A binder at this site has to suit a chemically mixed surface, where exposed leucines, a proline and a tryptophan lie among histidines, arginines and glutamates. It must cover the greasy parts while accommodating both kinds of charge. The target is 2-oxo-4-hydroxy-4-carboxy-5-ureidoimidazoline decarboxylase from Granulibacter bethesdensis.

Target sequence: MDGNRQPCWPFSRNMPREEFMALLEGIYENSPWVAEHAWRTEPFEDIQSLHAALKQAVNGAEQPLQLSLIHAHPELAPDRAMQLTPASRSEQHAAGLDECDDARRHSLITLNRAYRERFGYPFIIAVRGHGPDSIIAAMKARLSRTKREERQEALDQINRIAWFRLNDRFGHSASRDQPIE

Starting minibinder, 63 residues: QFDDDYAESIFRKALSEIIQFGYKNGNPKKAIEVLKALLKSVKDPRLQKFLRNVLDDLEEEDD

A model of the two together, with the target as the first chain:
Amino acid sequence: MDGNRQPCWPFSRNMPREEFMALLEGIYENSPWVAEHAWRTEPFEDIQSLHAALKQAVNGAEQPLQLSLIHAHPELAPDRAMQLTPASRSEQHAAGLDECDDARRHSLITLNRAYRERFGYPFIIAVRGHGPDSIIAAMKARLSRTKREERQEALDQINRIAWFRLNDRFGHSASRDQPIE
Amino acid sequence: QFDDDYAESIFRKALSEIIQFGYKNGNPKKAIEVLKALLKSVKDPRLQKFLRNVLDDLEEEDD
Repeated sequence: MDGNRQPCWPFSRNMPREEFMALLEGIYENSPWVAEHAWRTEPFEDIQSLHAALKQAVNGAEQPLQLSLIHAHPELAPDRAMQLTPASRSEQHAAGLDECDDARRHSLITLNRAYRERFGYPFIIAVRGHGPDSIIAAMKARLSRTKREERQEALDQINRIAWFRLNDRFGHSASRDQPIE
Repeated sequence: QFDDDYAESIFRKALSEIIQFGYKNGNPKKAIEVLKALLKSVKDPRLQKFLRNVLDDLEEEDD
């Protein structure tokens, strides 16, 4: 793959399912069923309509499939960056999670475990625009919420991660009046 | 202790794949059957707890 640069919009009418799913690999962690379901509503003219279809596939799915999506998502792993998917590792590095001091790293690890103990699945947050302190604050605030609230919040955060990943991968094609060097 | 967190993450990913195969192929009973068999073979108490929680969530959704 030529990195994550896509100089033109690659989604065409009548695109084969497998080609469509390959273009979206990694947008939803280990959950190819999301892209497969969204493919049924092609064509897509822009990132906004594509994200809306993917989000509808997630939100309209049976709850066991939604649970599988949540469990497949990498957790925050400030001490285990090499064990993350490349996308999650890059996102967490950009938020400074792998370079925070020992006290913050310990807090993240401890809160991750407390969250898993309470809810049974990993803490999920779109880290774009956050740093270690704001993530720690969010974990503390979300630990007091109900399981039903957190299940929906986890799905919302996964869909927000997908939005950022789609823009990172395909956002170049949205600026069609700029030359490609 | 850090190895334990990694083992949990790998195990969770495997559970996700089992659920996806069952529900994607219209055979949710098979997914539950596989998870229950796995629960009987797993000895780590933390992994047993994760498996039980997943099964409870799946079986509550059946009704």

All structures and binding outcomes here are computed, and none has been checked by experiment. The binder meets the target with helices 1 and 3. Each step makes swaps in the working design, the best so far, and "position" always refers to the binder.

## Positions 23 and 57

How does the variant with Y to Q at position 23 and D to L at 57 stack up against the start? Behind it in predicted binding, so the start remains the working design. Tyrosine 23 in helix 1 covers target P64 and L65, whereas glutamine reaches only L65. In helix 3, the new leucine settles against target L67, but that gain may not repay the lost ring.

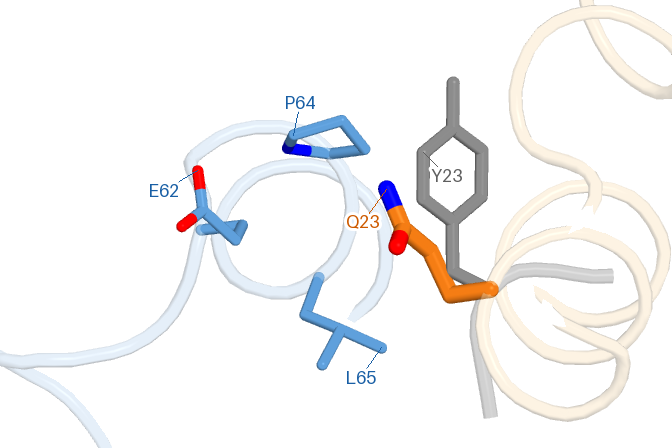
Y to Q at position 23, with the old side chain gray, the new one orange, and target E62, P64 and L65 blue. In every panel, a dashed line is a polar contact in that particular model; some don't hold up in repeat predictions, and the text doesn't count them.

## Positions 9, 19 and 24

Do S to Q at position 9, I to L at 19 and K to Y at 24 improve recognition of the target? Yes, predicted recognition improves, and all three are kept. Tyrosine 24 trades lysine's salt bridge with target E36 for packing against W33, E36 and L65 and a hydrogen bond to R40, a mixed patch that suits a ring with a polar tip. Glutamine 9 hydrogen-bonds to the target's Q83 backbone, where serine had no lasting contact. Leucine 19 exchanges target P64 for L67 and keeps S68. No single swap can claim the gain.

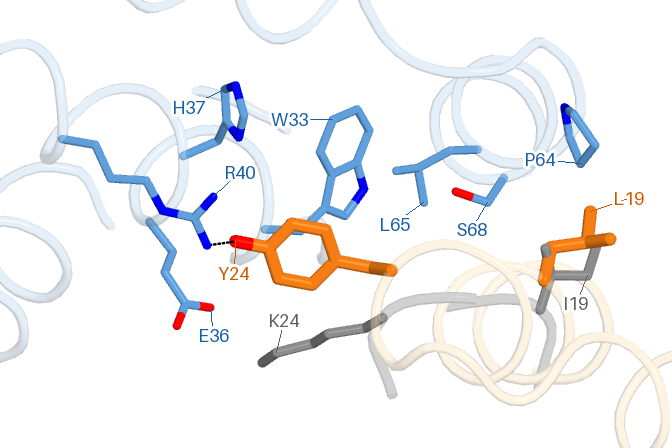
K to Y at position 24 and I to L at 19, with target W33, E36, R40, L65 and S68.

## Position 16

Would S to R at position 16 compromise or tighten the binder's hold? The modelled hold is badly compromised, and the swap is dropped. Serine sits against target S68 and A72, hydrogen-bonding to the S68 backbone. Arginine loses S68 and lies against target N30 and A72, while binder Q9 and R12 lose their bonds to the target backbone. It is probably too long for so close an approach.

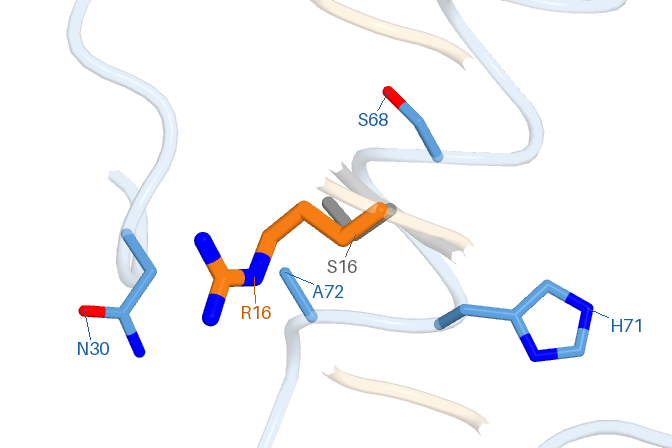
S to R at position 16, with target N30, S68, H71 and A72.

## Positions 19 and 24

Is the version with L to Y at position 19 and Y to L at 24 a better binder? No, it is predicted to be far poorer and is set aside. No reliable placement emerges, so its contacts are unknown. Tyrosine may crowd target L67 and S68, and leucine cannot hydrogen-bond to target R40.

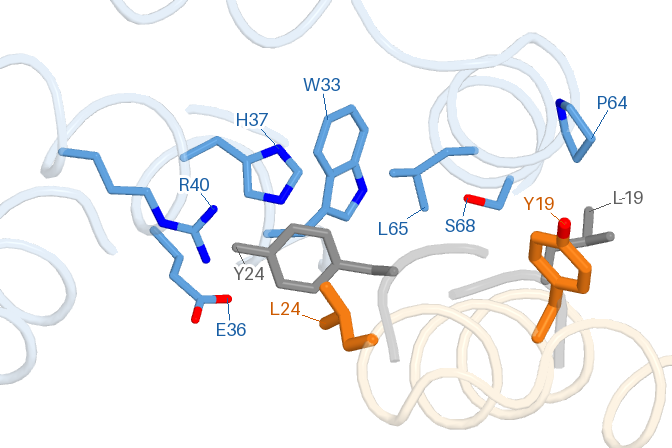
Y to L at position 24 and L to Y at 19, with target W33, R40, L65 and S68.

## Positions 8 and 16

Does predicted binding go up, down or stay flat with E to N at position 8 and S to Y at 16? Sharply down, so neither is kept. The binder's placement becomes uncertain. Asparagine lacks the charge that paired with target R116, and tyrosine plausibly overfills serine's space beside target S68 and A72.

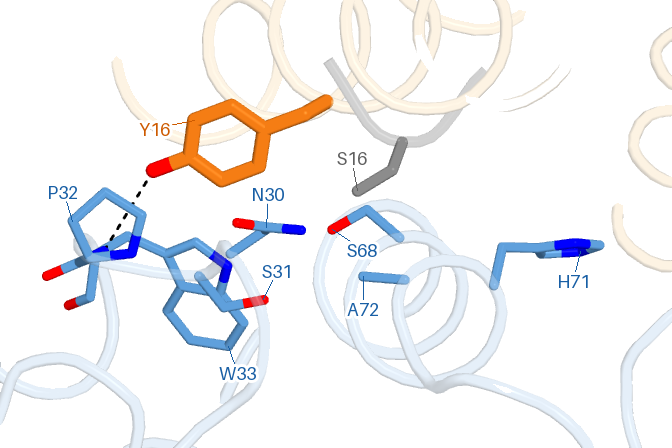
S to Y at position 16, with target N30, W33, S68 and A72.

## Positions 20 and 62

Where do Q to A at position 20 and D to N at 62 put the binder against the working design? Ahead in predicted binding, and both carry forward. Alanine gives up glutamine's hydrogen bond to the target's N30 backbone and only grazes W33, L65 and S68. Nearby, binder S16 gains hydrogen bonding to target S68 and packing against H71, so the smaller neighbour may let helix 1 seat better. Position 62 has no lasting contact either way, though its share is untested.

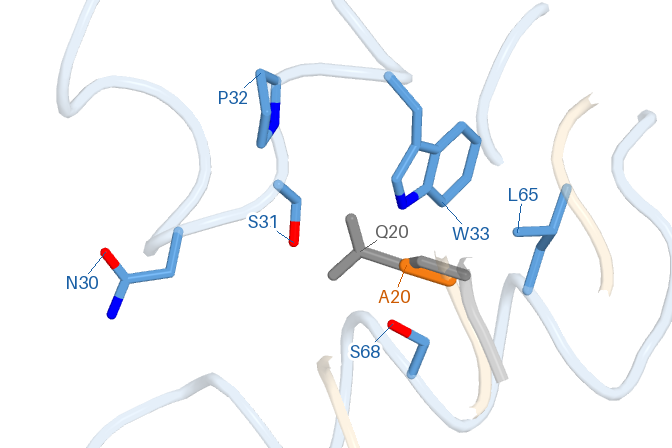
Q to A at position 20, with target N30, W33, L65 and S68.

## Positions 20, 24 and 50

Is recognition improved by A to L at position 20, Y to F at 24 and F to Y at 50? No, predicted recognition worsens greatly, and all are discarded. Without a dependable model of the complex, the cause is conjecture. Leucine restores bulk at 20, phenylalanine lacks the hydroxyl that reached target R40, and tyrosine enlarges the side chain beside target G120.

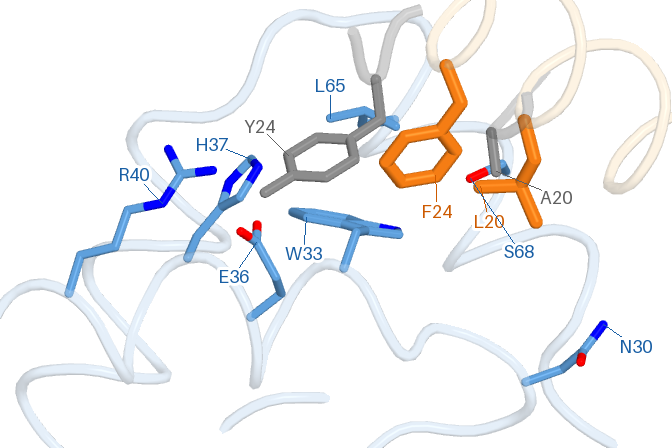
Y to F at position 24 and A to L at 20, with target W33, R40, L65 and S68.

## Positions 6, 46 and 50

Would Y to H at position 6, R to L at 46 and F to V at 50 loosen or firm the hold? The predicted hold loosens greatly, so the working design stands. Histidine rests against target Q83, which tyrosine only brushed. Leucine removes a positive charge near target R116, and valine loses the contact with target G120. Binder S16 also loses some hydrogen bonding to target S68, which may matter but cannot be traced to one swap.

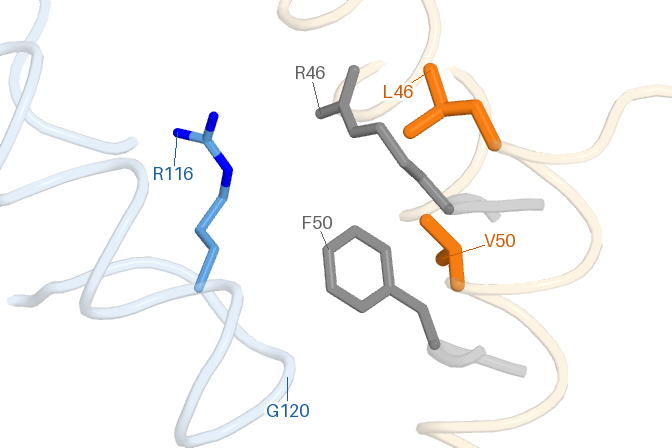
F to V at position 50 and R to L at 46, with target R116 and G120.

## Positions 8, 23 and 49

Do E to G at position 8, Y to F at 23 and K to I at 49 make a better binder? No, a poorer one is predicted, and they are dropped. Phenylalanine still covers target P64 and L65, so the likelier costs lie elsewhere. Glycine, a poor helix former, loses the salt bridge to target R116, isoleucine loses a light touch on target E117, and binder D5 no longer pairs with target R113.

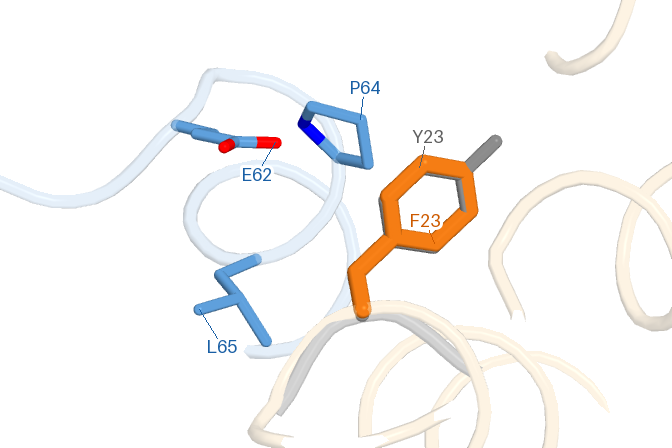
Y to F at position 23, with target E62, P64 and L65.

## Positions 3, 8 and 24

Up, down or flat: where do D to A at position 3, E to I at 8 and Y to A at 24 send predicted binding? Far down, and none is retained. Position 3 stays off the target, while isoleucine forfeits the salt bridge to target R116. Alanine 24 merely skims target W33 and L65 and loses E36 and R40, probably leaving that patch exposed.

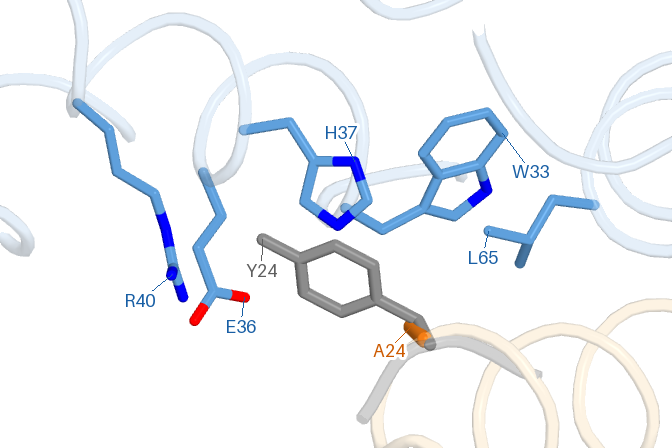
Y to A at position 24, with target W33, E36, R40 and L65.

## Position 49

How does K to N at position 49 compare with the working design? It falls behind in predicted binding and is not kept. This helix 3 lysine only brushes target E117, and asparagine makes no lasting contact. So small a difference explains little, though attraction between opposite charges can act without close contact.

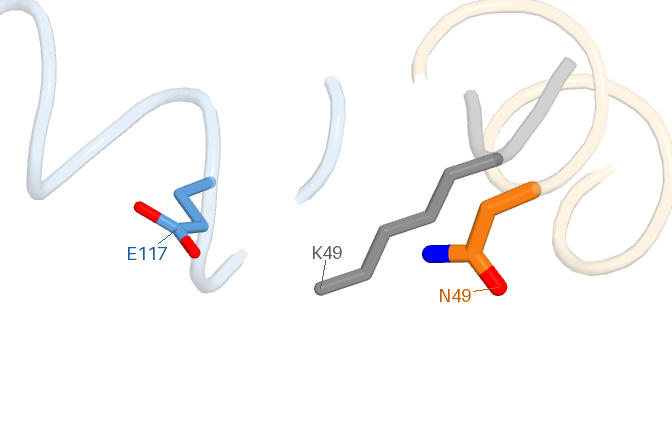
K to N at position 49, with target E117.

## Positions 16 and 50

Do S to I at position 16 and F to S at 50 confer better recognition? No, computed recognition worsens, and both are dropped. Isoleucine lies against target L67, S68 and H71 without serine's hydrogen bonds, and position 50 loses target G120. The binder shifts, making new contacts along helix 1 but breaking its E8 salt bridge to target R116, perhaps to make room for the branched side chain.

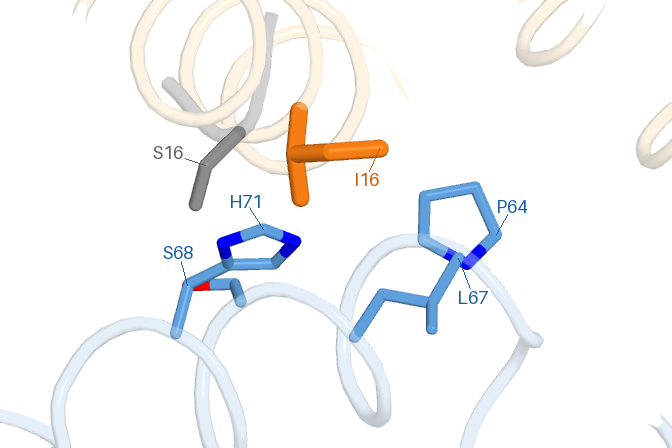
S to I at position 16, with the old binder overlaid on the new placement beside target L67, S68 and H71.

## Positions 5 and 24

Would the hold tighten or weaken with D to F at position 5 and Y to K at 24? It is predicted to weaken severely, so neither stays. No trustworthy arrangement is found. Phenylalanine cannot replace aspartate's salt bridge to target R113, and lysine removes the ring from target W33 and L65 while possibly repelling R40.

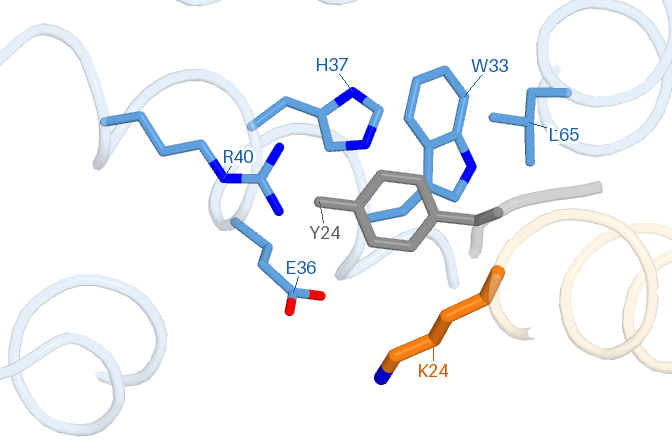
Y to K at position 24, with target W33, E36, R40 and L65.

## Positions 23 and 46

Is the binder better with Y to I at position 23 and R to F at 46? No, it is expected to be far poorer, and the working design is unchanged. Its placement is too uncertain to read contacts from. Isoleucine may cover target P64 and L65 less well than a ring, and removing the like charge near target R116 does not rescue the pair.

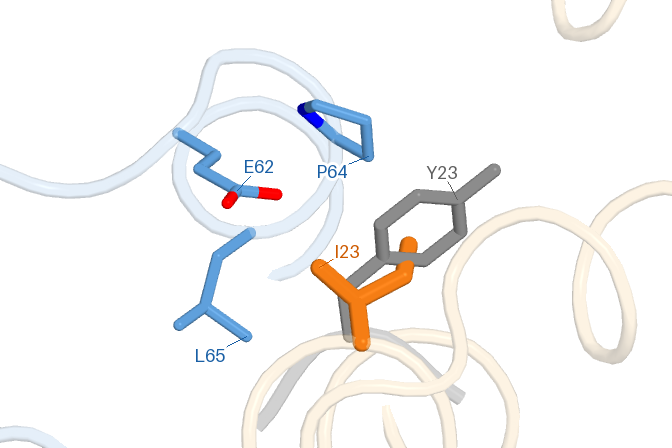
Y to I at position 23, with target E62, P64 and L65.

## Position 50

Is predicted binding up, down or flat after F to V at position 50? Up, and valine joins the working design. Phenylalanine's contact with target G120 disappears, and binder L15 and S16 leave target H71, while binder Y24 gains target H37. These contacts do not clearly explain the gain, though a smaller residue may let the helices settle differently. The earlier setback involving this valine probably reflected its companions at 6 and 46, or the combination.

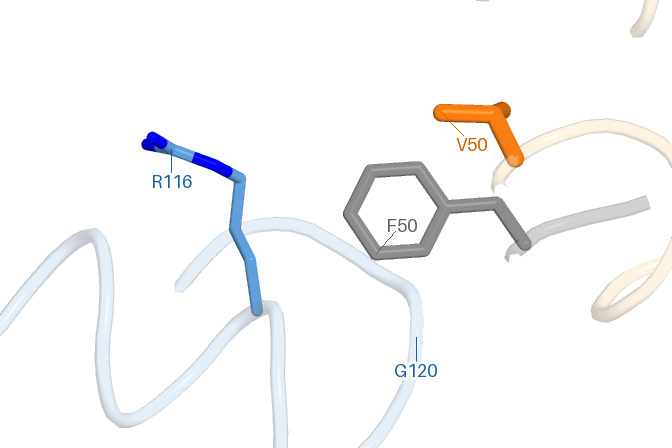
F to V at position 50, with target R116 and G120.

## Position 49 beside valine

How does K to N at position 49 stack up with valine at 50? Far behind in predicted binding, so lysine stays. In this working design it forms a salt bridge with target E117, and asparagine offers only a hydrogen bond to that residue's backbone. Binder Y24 also loses its bond to target R40. Added packing against target H71 and F119 apparently cannot compensate.

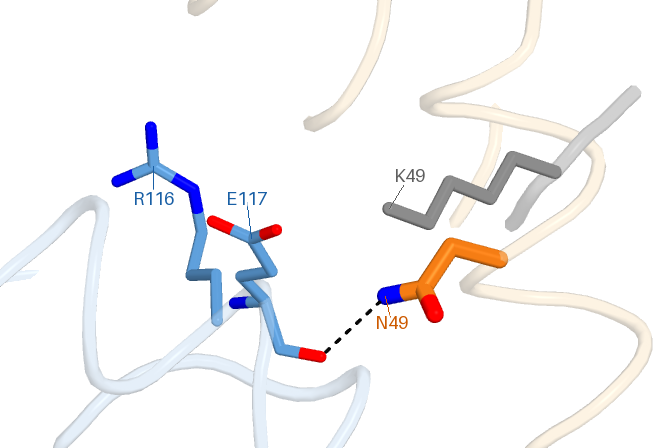
K to N at position 49, with target R116 and E117.

## Positions 49, 54 and 57

Does recognition benefit from K to N at position 49, V to T at 54 and D to E at 57? No, modelled recognition is much worse, and all three are discarded. Asparagine trades the salt bridge for bonds to the target backbone at R116 and E117. Threonine hydrogen-bonds to target H71, where valine packed. Glutamate keeps target L67, bonds to Q63 through its own backbone and moves its salt bridge from K147 to R151. The lost lysine charge and binder Y23's departure from target P64 may outweigh these new bonds.

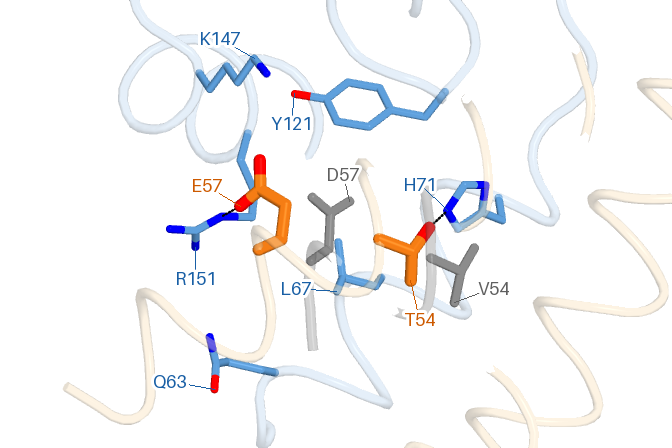
D to E at position 57 and V to T at 54, with target Q63, L67, H71, K147 and R151.

## Positions 49 and 54

Would K to N at position 49 and V to T at 54 strengthen or compromise the hold? They are predicted to compromise it, and neither is kept. Asparagine again bonds to the target backbone and threonine to target H71, while binder Y23 exchanges target P64 for E62 and binder Y24 loses target E36. The setback is smaller than with asparagine alone, so threonine may partly offset the missing salt bridge. Adding glutamate at 57 appears to have deepened the loss.

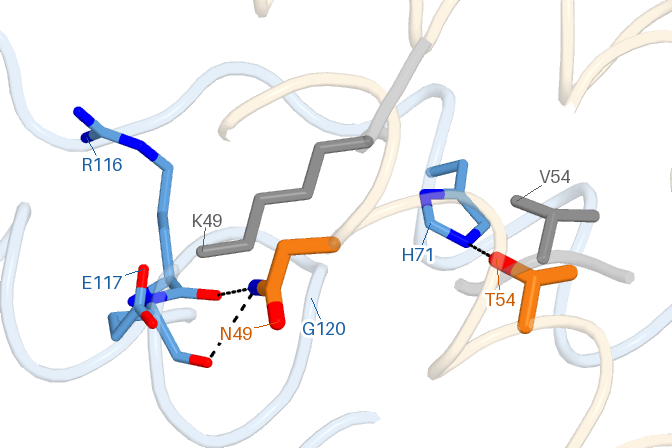
K to N at position 49 and V to T at 54, with target H71, R116, E117 and G120.

## What does this target want from a binder?

The best design overall carries Q9, L19, A20, Y24, V50 and N62. It is predicted to bind far better than the start, with a confidently modelled interface.

Final sequence: QFDDDYAEQIFRKALSEILAFGYYNGNPKKAIEVLKALLKSVKDPRLQKVLRNVLDDLEEEND

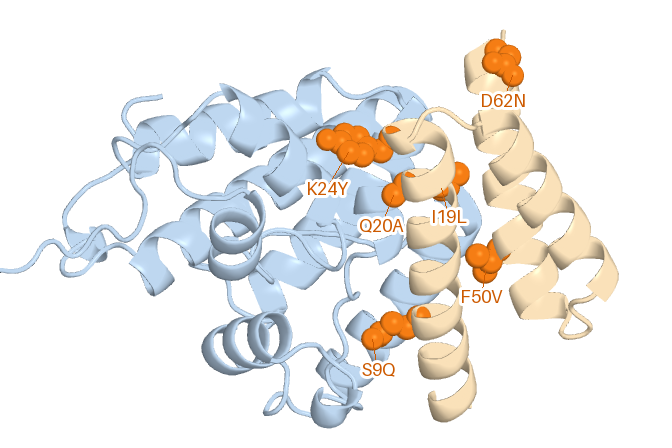
The whole final complex, with the target pale blue, the binder pale orange and side chains that differ from the start as orange spheres.

The predictions favor small side chains in the middle of helix 1 and rings farther along it. Serine at 16 hydrogen-bonds to target S68, with alanine nearby at 20 and leucine 19 against target L67 and S68. An aromatic residue at 23 covers target P64 and L65, and tyrosine 24 spans target W33, E36, H37 and L65 while bonding to R40.

Around this core they favor complementary charges: binder D5 with target R113 and R116, binder E8 with target R116, binder K49 with target E117, and binder D57 and E60 with target K147. At 50, valine is preferred to phenylalanine despite making no lasting target contact.

They argue against bulk at 16 and against removing the charge at 49. Variants that enlarge alanine 20, replace tyrosine 24, lose the ring at 23 or neutralize 5 or 8 also fare worse in prediction, although those swaps always come with others, so their separate costs are less certain.